# Binder substitutions against a Calidithermus terrae phosphodiesterase

The target is a type I phosphodiesterase / nucleotide pyrophosphatase from Calidithermus terrae, possibly a single domain of it.

Target sequence: MAYWPGYDAVCHRYGPQSPQAADEAAAVDGMFSRLLRKLPRDGKTLLVLSADHGQHELDAAQALYPQQDARLMELLADAPAGEVRARYFRTERLRELTEHLEPLAQCLPSAQAWERGLFGGPPALEPFRARTGDLIAVPRGKRSFRWLWHPTASPGPDGGSHGGWSAEEMLVPVIAVRV

Starting minibinder: MSIHQLGAYLAHRILKAYPDNKDLTVAPVPSNPNLQGILKVTETKGKDKDGNPTSTATLKDGSSVTYTIDFKNREVTVIEKDKDGKVTKTTFKD

The predicted pose of the binder on its target:
């Protein structure tokens, strides 16, 4: 098994639509060509290529900080959990939170996510269930939900990310060939 | 370049390296099967109008990814449709 981490790193920093992501893909050609030359041609080798996720372009100017939205902060019972492309919010005012977020994000009540098996089979451990909050919010478009945990924190890379529900994030190629 | 354009590129490199091979497949697959209930990913295998094998995944929002392999001409095509209906078609050939 081999893993090539460069595409994910470049996409996080520069975005999947960047020239740097295209240059990284082109650099794979030399390494992949060497691999193909080393493989036997005897029909006894199965070559499989895949990925664990894709990447979604982000726009830093569209980053959403709940700390800068007074109405949103009023509706939250706790600091958000999750990631920039799939945020978990705690609230005692679920309907109002859902209505407030609807123009910004696709929303799913966490109870429905558990019922549909989004987090695997039956609930595994209660601490993990508590971490899903009351509402899952997946930003629309190139938005992201960011959060500064303290005044000196770095916000992290803003070119691209994953974990949301778009085709470019959740669908991956699976390539298979017997050689 | 999207992950799916990269996938089509790499599939084409295999096709070029092993030109007599006819069992190469490339398909779009959910990276997390737990999202099936939310996104309702439909996976379809078929053939295009020229008889070339196709593999498609379609999400509930109408977005989709389709790979096509033309073994005769040694081409791999990926067609990406976003939720708004915009289509990007990319073909890698000799």
């Amino acid at each position: 098994m081999a893993y090539w981490p460069g595409y994910d790193a470049v996409c996080h920093r520069y975005g999947p639509q960047s020239p740097q992501a295209a240059d990284e893909a082109a650099a794979v050609d030399g390494m992949f060509s060497r691999l193909l030359r080393k493989l036997p041609r005897d029909g006894k080798t199965l070559l499989v290529l895949s990925a664990d996720h894709g990447q979604h372009e982000l726009d830093a100017a569209q980053a959403l900080y709940p700390q800068q939205d007074a109405r949103l902060m009023e509706l939250l019972a706790d600091a958000p959990a999750g990631e920039v492309r799939a945020r978990y919010f705690r609230t005692e005012r679920l309907r109002e939170l859902t209505e407030h977020l609807e123009p910004l994000a696709q929303c799913l009540p966490s109870a429905q996510a558990w019922e549909r098996g989004l987090f695997g089979g039956p609930p595994a451990l209660e601490p993990f269930r508590a971490r899903t909050g009351d509402l899952i919010a997946v930003p629309r478009g190139k938005r992201s939900f960011r959060w500064l945990w303290h005044p000196t924190a770095s916000p992290g890379p803003d070119g691209g990310s994953h974990g949301g529900w778009s085709a470019e994030e959740m669908l991956v190629p699976v390539i298979a060939v017997r050689v | 370049m999207s992950i799916h354009q990269l996938g089509a590129y790499l599939a084409h490199r295999i096709l070029k390296a092993y030109p007599d091979n006819k069992d190469l497949t490339v398909a779009p697959v959910p990276s997390n099967p737990n999202l099936q209930g939310i996104l309702k990913v439909t996976e379809t295998k078929g053939k295009d109008k020229d008889g070339n094998p196709t593999s498609t995944a379609t999400l509930k929002d109408g977005s989709s990814v389709t790979y096509t392999i033309d073994f005769k001409n040694r081409e791999v095509t990926v067609i990406e449709k976003d939720k708004d209906g915009k289509v990007t078609k990319t073909t890698f050939k000799d």

Every structure and binding outcome here is a computed prediction, with nothing measured.

## Round 1: Gly37 to Glu, Val65 to Thr

Binder Gly37 grazes target Arg116, and binder Val65 rests on target Leu171. Is this variant likely to gain or lose affinity?

Result: A gain is predicted, making it the incumbent. Glu37 forms a salt bridge with Arg116, while Thr65 only brushes Leu171. The charge pair plausibly helps, though neither substitution is tested alone.

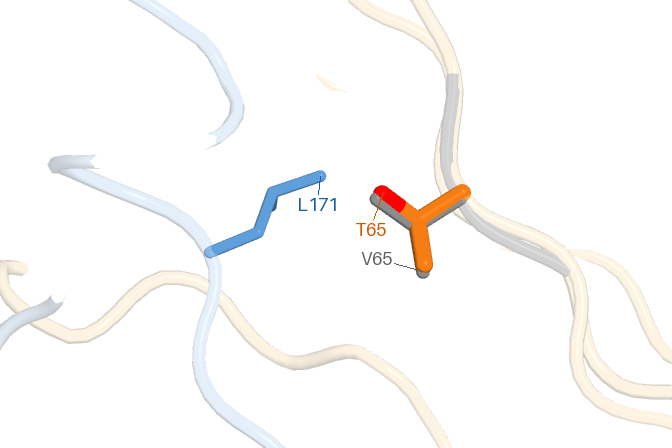
Val65 to Thr beside target Leu171, with the old side chain gray, the new one orange and the target blue. Throughout, dashed lines are the polar contacts of just the one model drawn; the text goes by what most predictions agree on, which may be fewer bonds.

## Round 2: Ile3 to Lys, Ile38 to Leu

Binder Ile3 nestles against target Tyr7, Ala51, Gly54 and Pro173, and binder Ile38 against target Arg116, Leu118 and Trp165. Would this version bind any differently?

Result: Yes, far more weakly in the prediction, so the incumbent stays. Lys3 loses Tyr7 and Ala51, while Leu38 trades Arg116 for target Leu108. A charge probably suits Ile3's largely nonpolar site poorly.

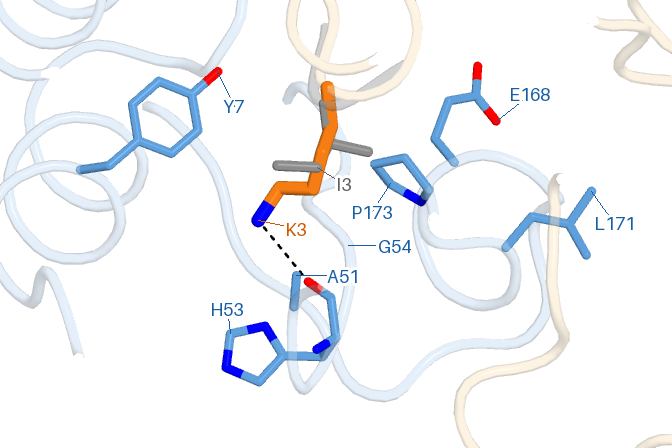
Ile3 to Lys, with target Tyr7, Ala51, Gly54 and Pro173.

## Round 3: Leu10 to Phe, Ser31 to Leu

Binder Leu10 contacts target Phe32 and Leu49. Binder Ser31 hydrogen-bonds to target Met170's backbone through both backbone and side chain. Does binding improve on the incumbent?

Result: No, predicted binding declines, and the pair is dropped. Both larger residues touch more of the target, but Leu31 lacks serine's hydroxyl bond. That loss, or crowding, may outweigh the added contact.

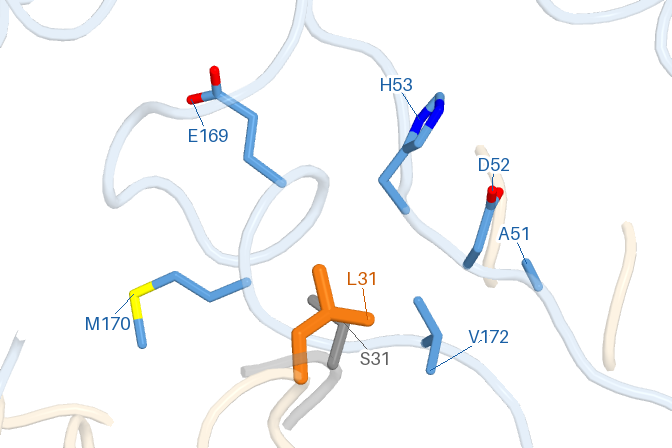
Ser31 to Leu, with target Asp52, His53, Met170 and Val172.

## Round 4: Leu24 to Tyr, Ala57 to Ser

Binder Leu24 lies on target Val177, and binder Ala57 on target Leu171. How does this pair look for binding?

Result: Unremarkable, with predicted binding about unchanged, so the incumbent remains. Both contacts survive, and Tyr24 also reaches target Ile175. These positions seem tolerant.

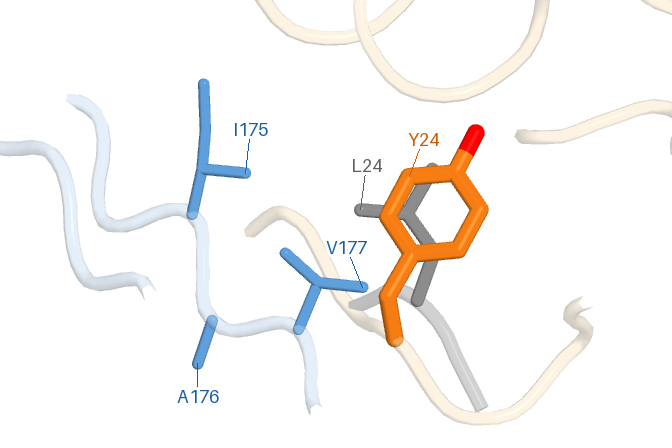
Leu24 to Tyr, with target Ile175 and Val177.

## Round 5: Ile3 to Gln, His4 to Phe

Binder Ile3 occupies the site by target Tyr7 and Ala51, while binder His4 hydrogen-bonds to target Leu171's backbone. Should affinity rise or fall?

Result: It is expected to fall, and neither substitution is kept. Gln3 leaves Tyr7 and Ala51 to bond with the backbone of target Glu168 and Leu171. Phe4 cannot make histidine's hydrogen bond. Either loss could be responsible.

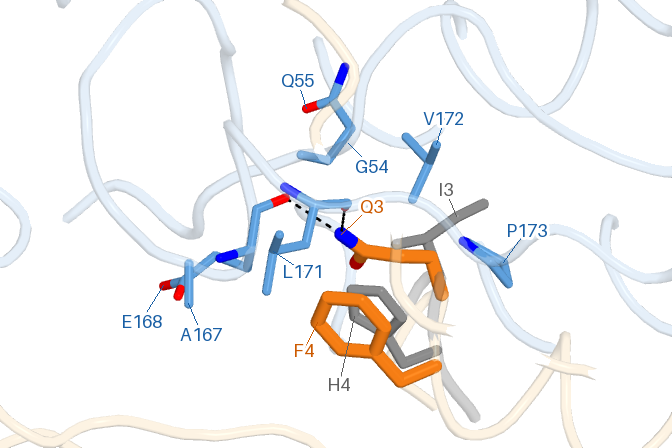
Ile3 to Gln and His4 to Phe, with target Glu168, Leu171 and Pro173.

## Round 6: Val29 to Met, Ser31 to Val

Binder Val29 pairs backbones with target Val172 and touches target Val174. Binder Ser31 bonds to target Met170. Would changing both alter binding?

Result: Yes, modelled binding weakens, and the incumbent stands. Met29 keeps valine's contacts. Val31 reaches target Asp52 but lacks the hydroxyl, again suggesting that serine's bond matters.

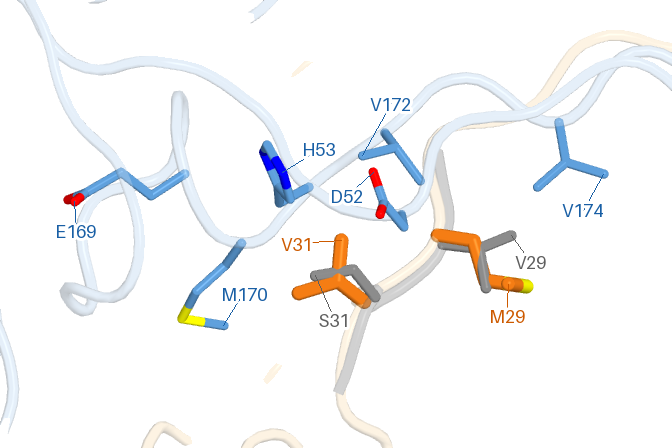
Ser31 to Val and Val29 to Met, with target Met170, Val172 and Val174.

## Round 7: Ala11 to Phe, Leu39 to Ile

Binder Ala11 meets target Ile175, and binder Leu39 meets target Trp165 and Met170. Does this version surpass the incumbent?

Result: No, predicted binding is on a par, and it is set aside. Phe11 stays on Ile175, while Ile39 keeps only Met170. Binder Glu37's salt bridge also disappears, so it may be dispensable.

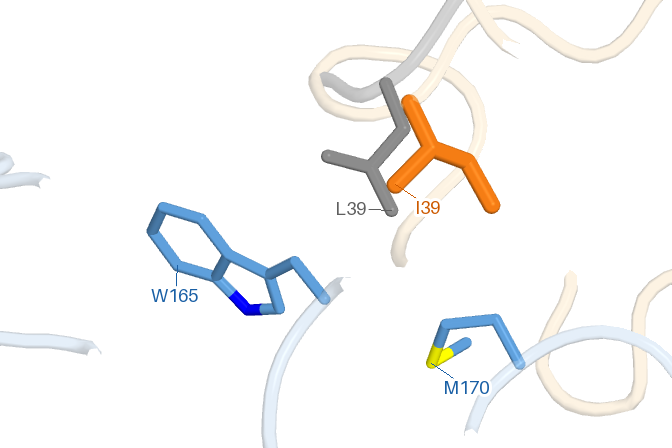
Leu39 to Ile, with target Trp165 and Met170.

## Round 8: Leu6 to Tyr, Asp23 to Met

Binder Leu6 skims target Ala25, and binder Asp23 lightly touches target Ala176, Val177 and Arg178. What is the outlook for binding?

Result: Poor; predicted binding deteriorates sharply, and both are discarded. Tyr6 bonds to Ala25's backbone, and Met23 makes little contact. Binder Met1 loses its bonds to target Tyr7 and Pro16, so the bulky ring may displace the first helix's tip.

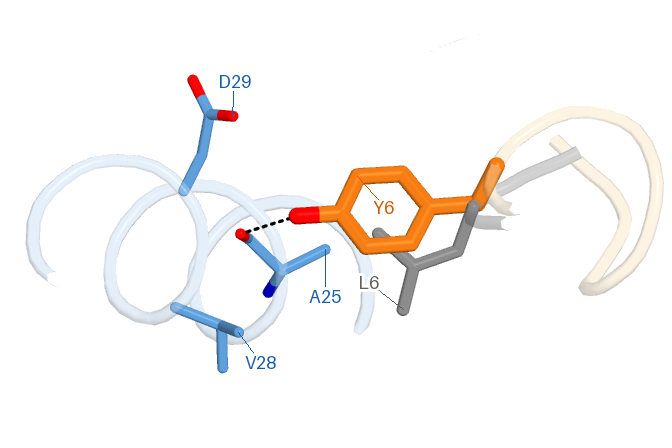
Leu6 to Tyr, with target Ala25, Val28 and Asp29.

## Round 9: Ala17 to Arg, Val29 to Asn

Binder Ala17's backbone bonds to target Arg41, and binder Val29 lies against target Val174. Is affinity likely to grow or shrink?

Result: A loss is predicted, leaving the incumbent in place. Arg17 touches target Leu36 but brings positive charge near Arg41, probably causing repulsion. Asn29 keeps valine's contacts, though its polar amide may suit Val174 less well.

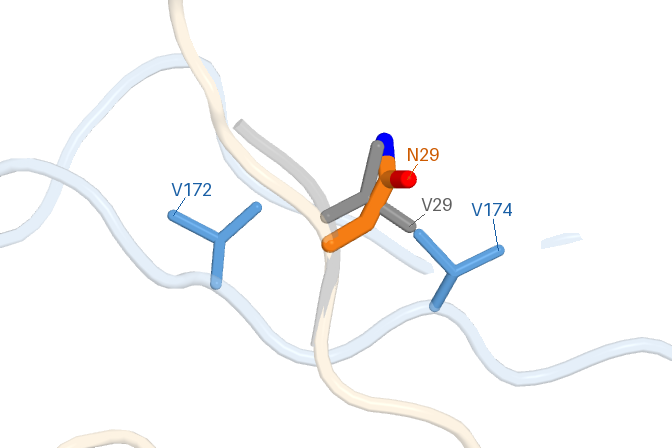
Val29 to Asn, with target Val172 and Val174.

## Round 10: Ala27 to Ser, Leu39 to Pro

Binder Ala27 pairs backbones with target Val174. Binder Leu39, in the second helix, contacts target Trp165 and Met170. Would binding differ with these replaced?

Result: Yes, it is computed to be weaker, so neither carries forward. Both positions retain their contacts, but binder Asn34 loses a bond to target Leu118. Proline, lacking a backbone NH, may distort the helix.

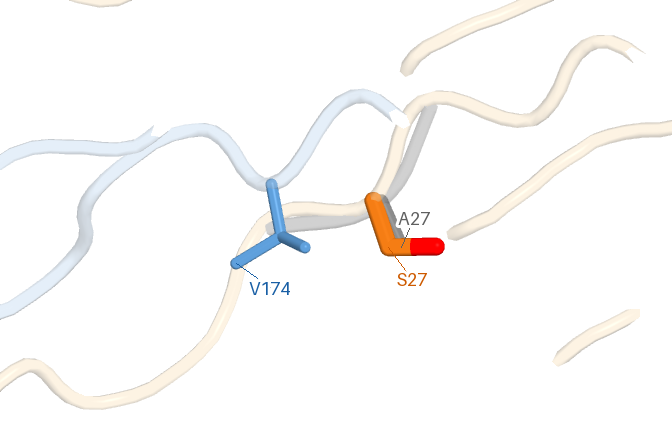
Ala27 to Ser, with target Val174.

## Round 11: Leu10 to Lys, Ser31 to Pro

Binder Leu10 sits against target Phe32 and Leu49, and binder Ser31 bonds twice to target Met170. Is binding better than the incumbent's?

Result: No, predicted binding drops steeply, and the pair is rejected. Lys10 gives up Leu49 for a salt bridge with target Asp29, while Pro31 loses both bonds. One charge pair probably cannot repay these losses.

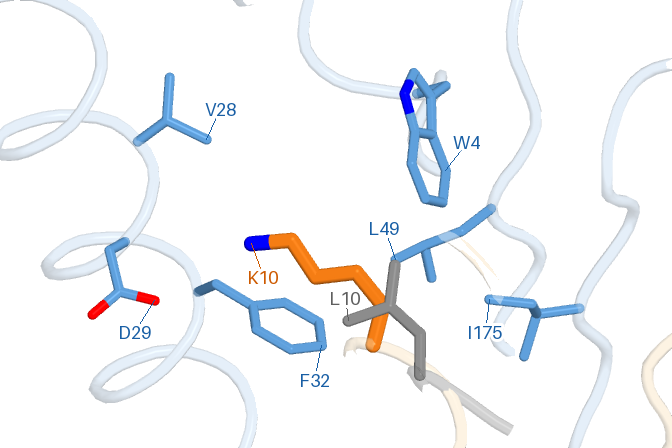
Leu10 to Lys, with target Asp29, Phe32 and Leu49.

## Round 12: Ser31 to Phe, Leu39 to Glu

Binder Ser31 and Leu39 both contact target Met170, and Leu39 also touches target Trp165. How do these substitutions look?

Result: Very poor, with much weaker predicted binding; the incumbent holds. Phe31 spreads onto target Asp52, His53 and Glu169 but lacks the hydroxyl bond. Glu39 bonds to target Gln106, yet puts charge against nonpolar side chains. Both could be costly.

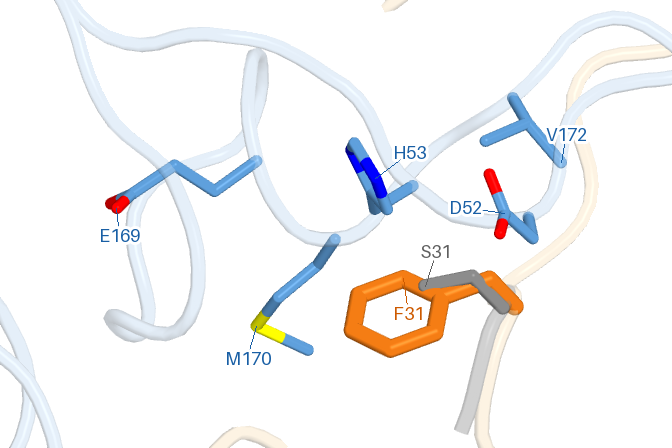
Ser31 to Phe, with target Asp52, His53, Glu169 and Met170.

## Round 13: Tyr9 to Arg, Ala17 to Glu

Binder Tyr9 hydrogen-bonds to target Asp29, and binder Ala17's backbone to target Arg41. Is this variant likely to gain or lose affinity?

Result: It is predicted to gain, and becomes the incumbent. Arg9 forms a salt bridge with Asp29. Glu17 forms one with target Arg37 and bonds to target Ser33. Complementing the charges along this target helix plausibly helps.

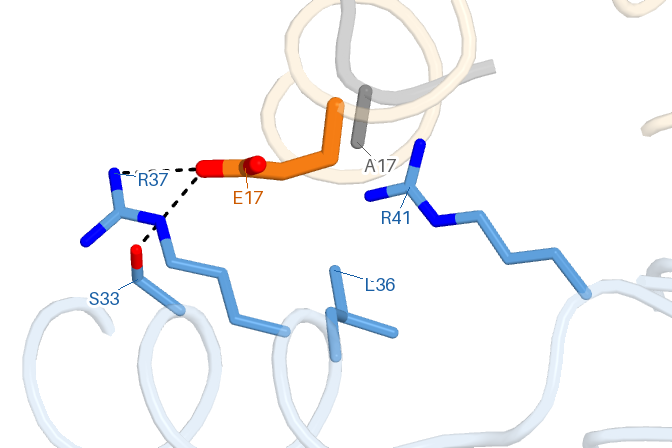
Ala17 to Glu, with target Ser33, Leu36, Arg37 and Arg41.

## Round 14: Ala57 to Ser, Tyr67 to Ile

Binder Ala57 touches target Leu171, and binder Tyr67 touches target Pro173. Would this variant bind differently?

Result: No, essentially no differently in the model, so the incumbent continues. Ser57 keeps Leu171, while Ile67 has no consistent target contact. The tyrosine apparently contributes little.

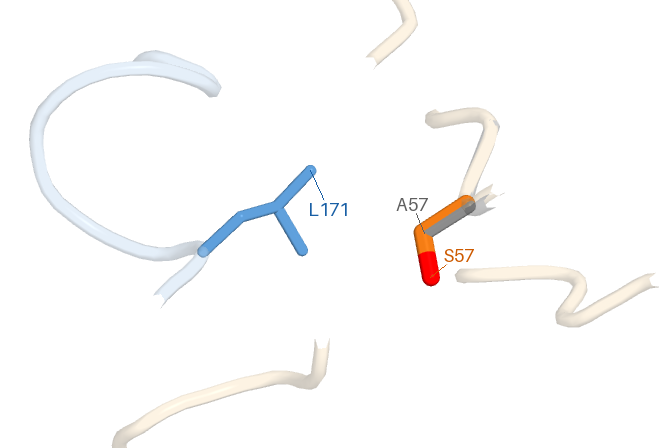
Ala57 to Ser, with target Leu171.

## Round 15: Glu17 to Gln, Thr65 to Ser

Binder Glu17 pairs with target Arg37 and bonds to target Ser33. Binder Thr65 grazes target Ala167 and Leu171. Does binding improve?

Result: No, predicted binding is comparable, and neither is adopted. Gln17 loses the salt bridge but still bonds to Ser33, and Ser65 remains peripheral. Negative charge at 17 therefore seems optional.

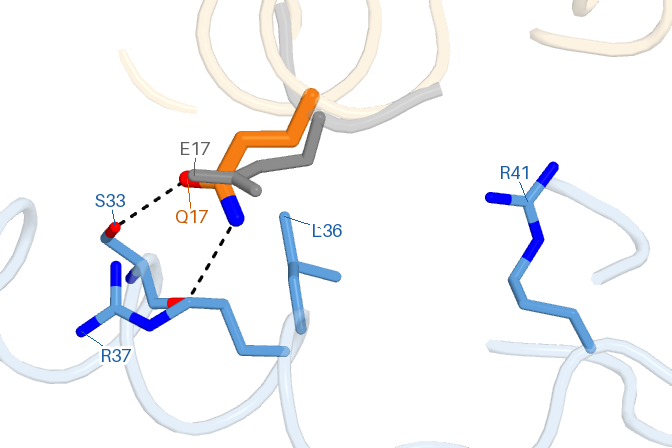
Glu17 to Gln, with target Ser33, Leu36 and Arg37.

## Round 16: Leu6 to Ile, Ile14 to Leu

Binder Leu6 now contacts target Tyr7, Ala25 and Val28, and binder Ile14 contacts target Phe32 and Val177. What are the prospects for binding?

Result: Little change is expected, and the incumbent is retained. Ile6 loses Val28, while Leu14 adds target Leu36. Similar size and hydrophobicity probably make these isomers interchangeable here.

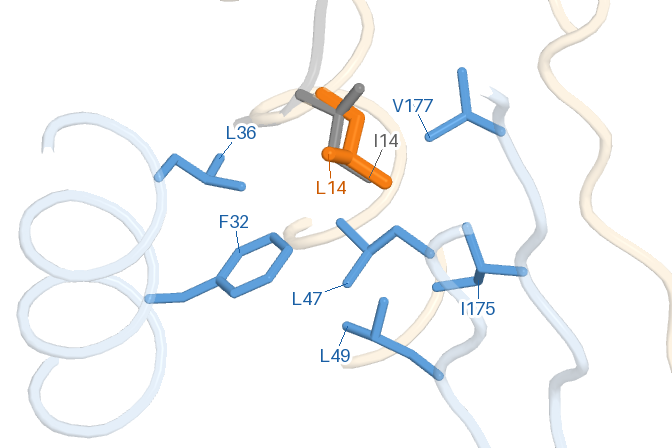
Ile14 to Leu, with target Phe32, Leu36 and Val177.

## Round 17: Leu24 to Val, Pro30 to Ala

Binder Leu24 touches target Val177, and binder Pro30 touches target Met170 and Leu171. Should affinity rise or fall?

Result: Likely neither; predicted affinity holds, as does the incumbent. Val24 keeps its contact, and Ala30 keeps only Met170. Smaller side chains seem sufficient.

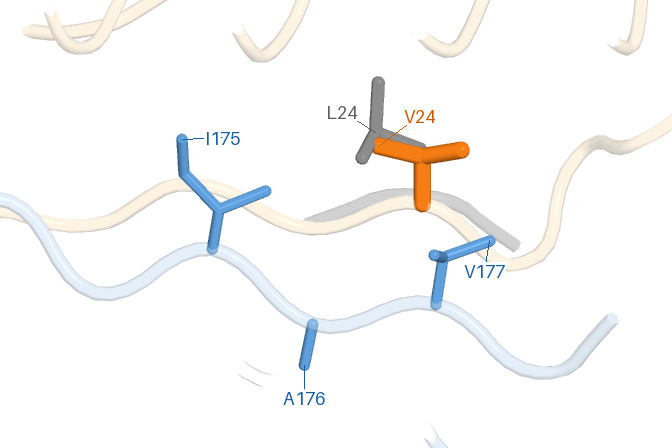
Leu24 to Val, with target Ile175 and Val177.

## Round 18: His4 to Asn, Ala11 to Leu

Binder His4 bonds to target Leu171's backbone and touches target Val172. Binder Ala11 now scarcely reaches target Ile175. Would this variant bind differently?

Result: Yes, more strongly in the prediction, making it the incumbent. Asn4 preserves the hydrogen bond with less bulk, and Leu11 settles against Ile175. Better packing may contribute, although Phe11 also touched Ile175 without an evident gain.

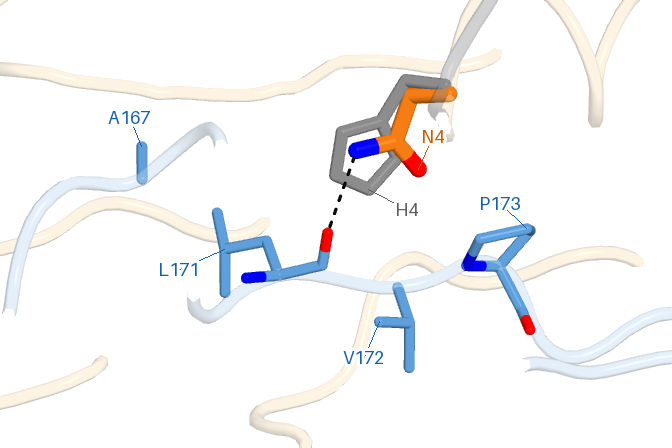
His4 to Asn, with target Leu171, Val172 and Pro173.

## The resulting design

The best design overall comes from round 18 and carries Asn4, Arg9, Leu11, Glu17, Glu37 and Thr65. It is predicted to bind far better than the starting design, with a confidently modelled interface.

Final sequence: MSINQLGARLLHRILKEYPDNKDLTVAPVPSNPNLQEILKVTETKGKDKDGNPTSTATLKDGSSTTYTIDFKNREVTVIEKDKDGKVTKTTFKD

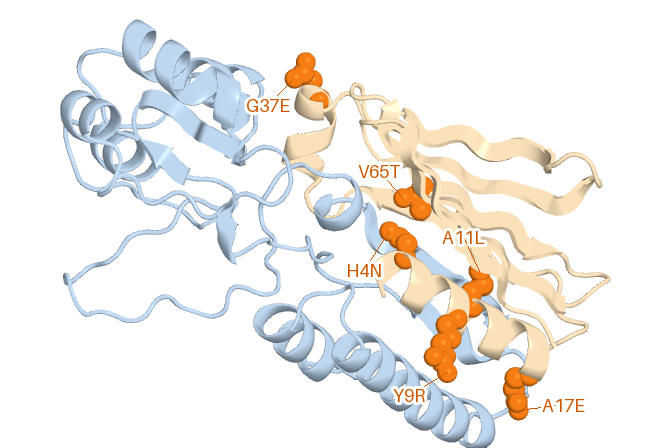
The final complex, with the target pale blue, the binder pale orange and the substituted side chains as orange spheres.

## What this target wants from a binder

Substitutions always come in pairs here, so individual preferences are inferences. The predictions favor backbone pairing from binder positions 25, 27, 29 and 31 to the target's Met170 to Ala176 stretch. Serine is preferred at 31, where all four replacements lose its side-chain bond and accompany weaker predicted binding.

They favor aliphatic side chains at binder positions 3, 6, 10, 11 and 14, facing target Tyr7, Ala25, Phe32, Leu49 and Ile175, and at 38 and 39 near target Trp165 and Met170. Favored polar choices are a small hydrogen-bonding residue at binder position 4, arginine at 9 facing target Asp29, glutamate or glutamine at 17, and possibly glutamate at 37 facing target Arg116. Binder positions 24, 30, 57 and 67 look permissive.

The predictions disfavor polar or charged residues at binder position 3, charge at 10 or 39, aromatic bulk at 4, 6 or 10, arginine at 17, replacing Val29 with methionine or asparagine, and proline at 31 or 39.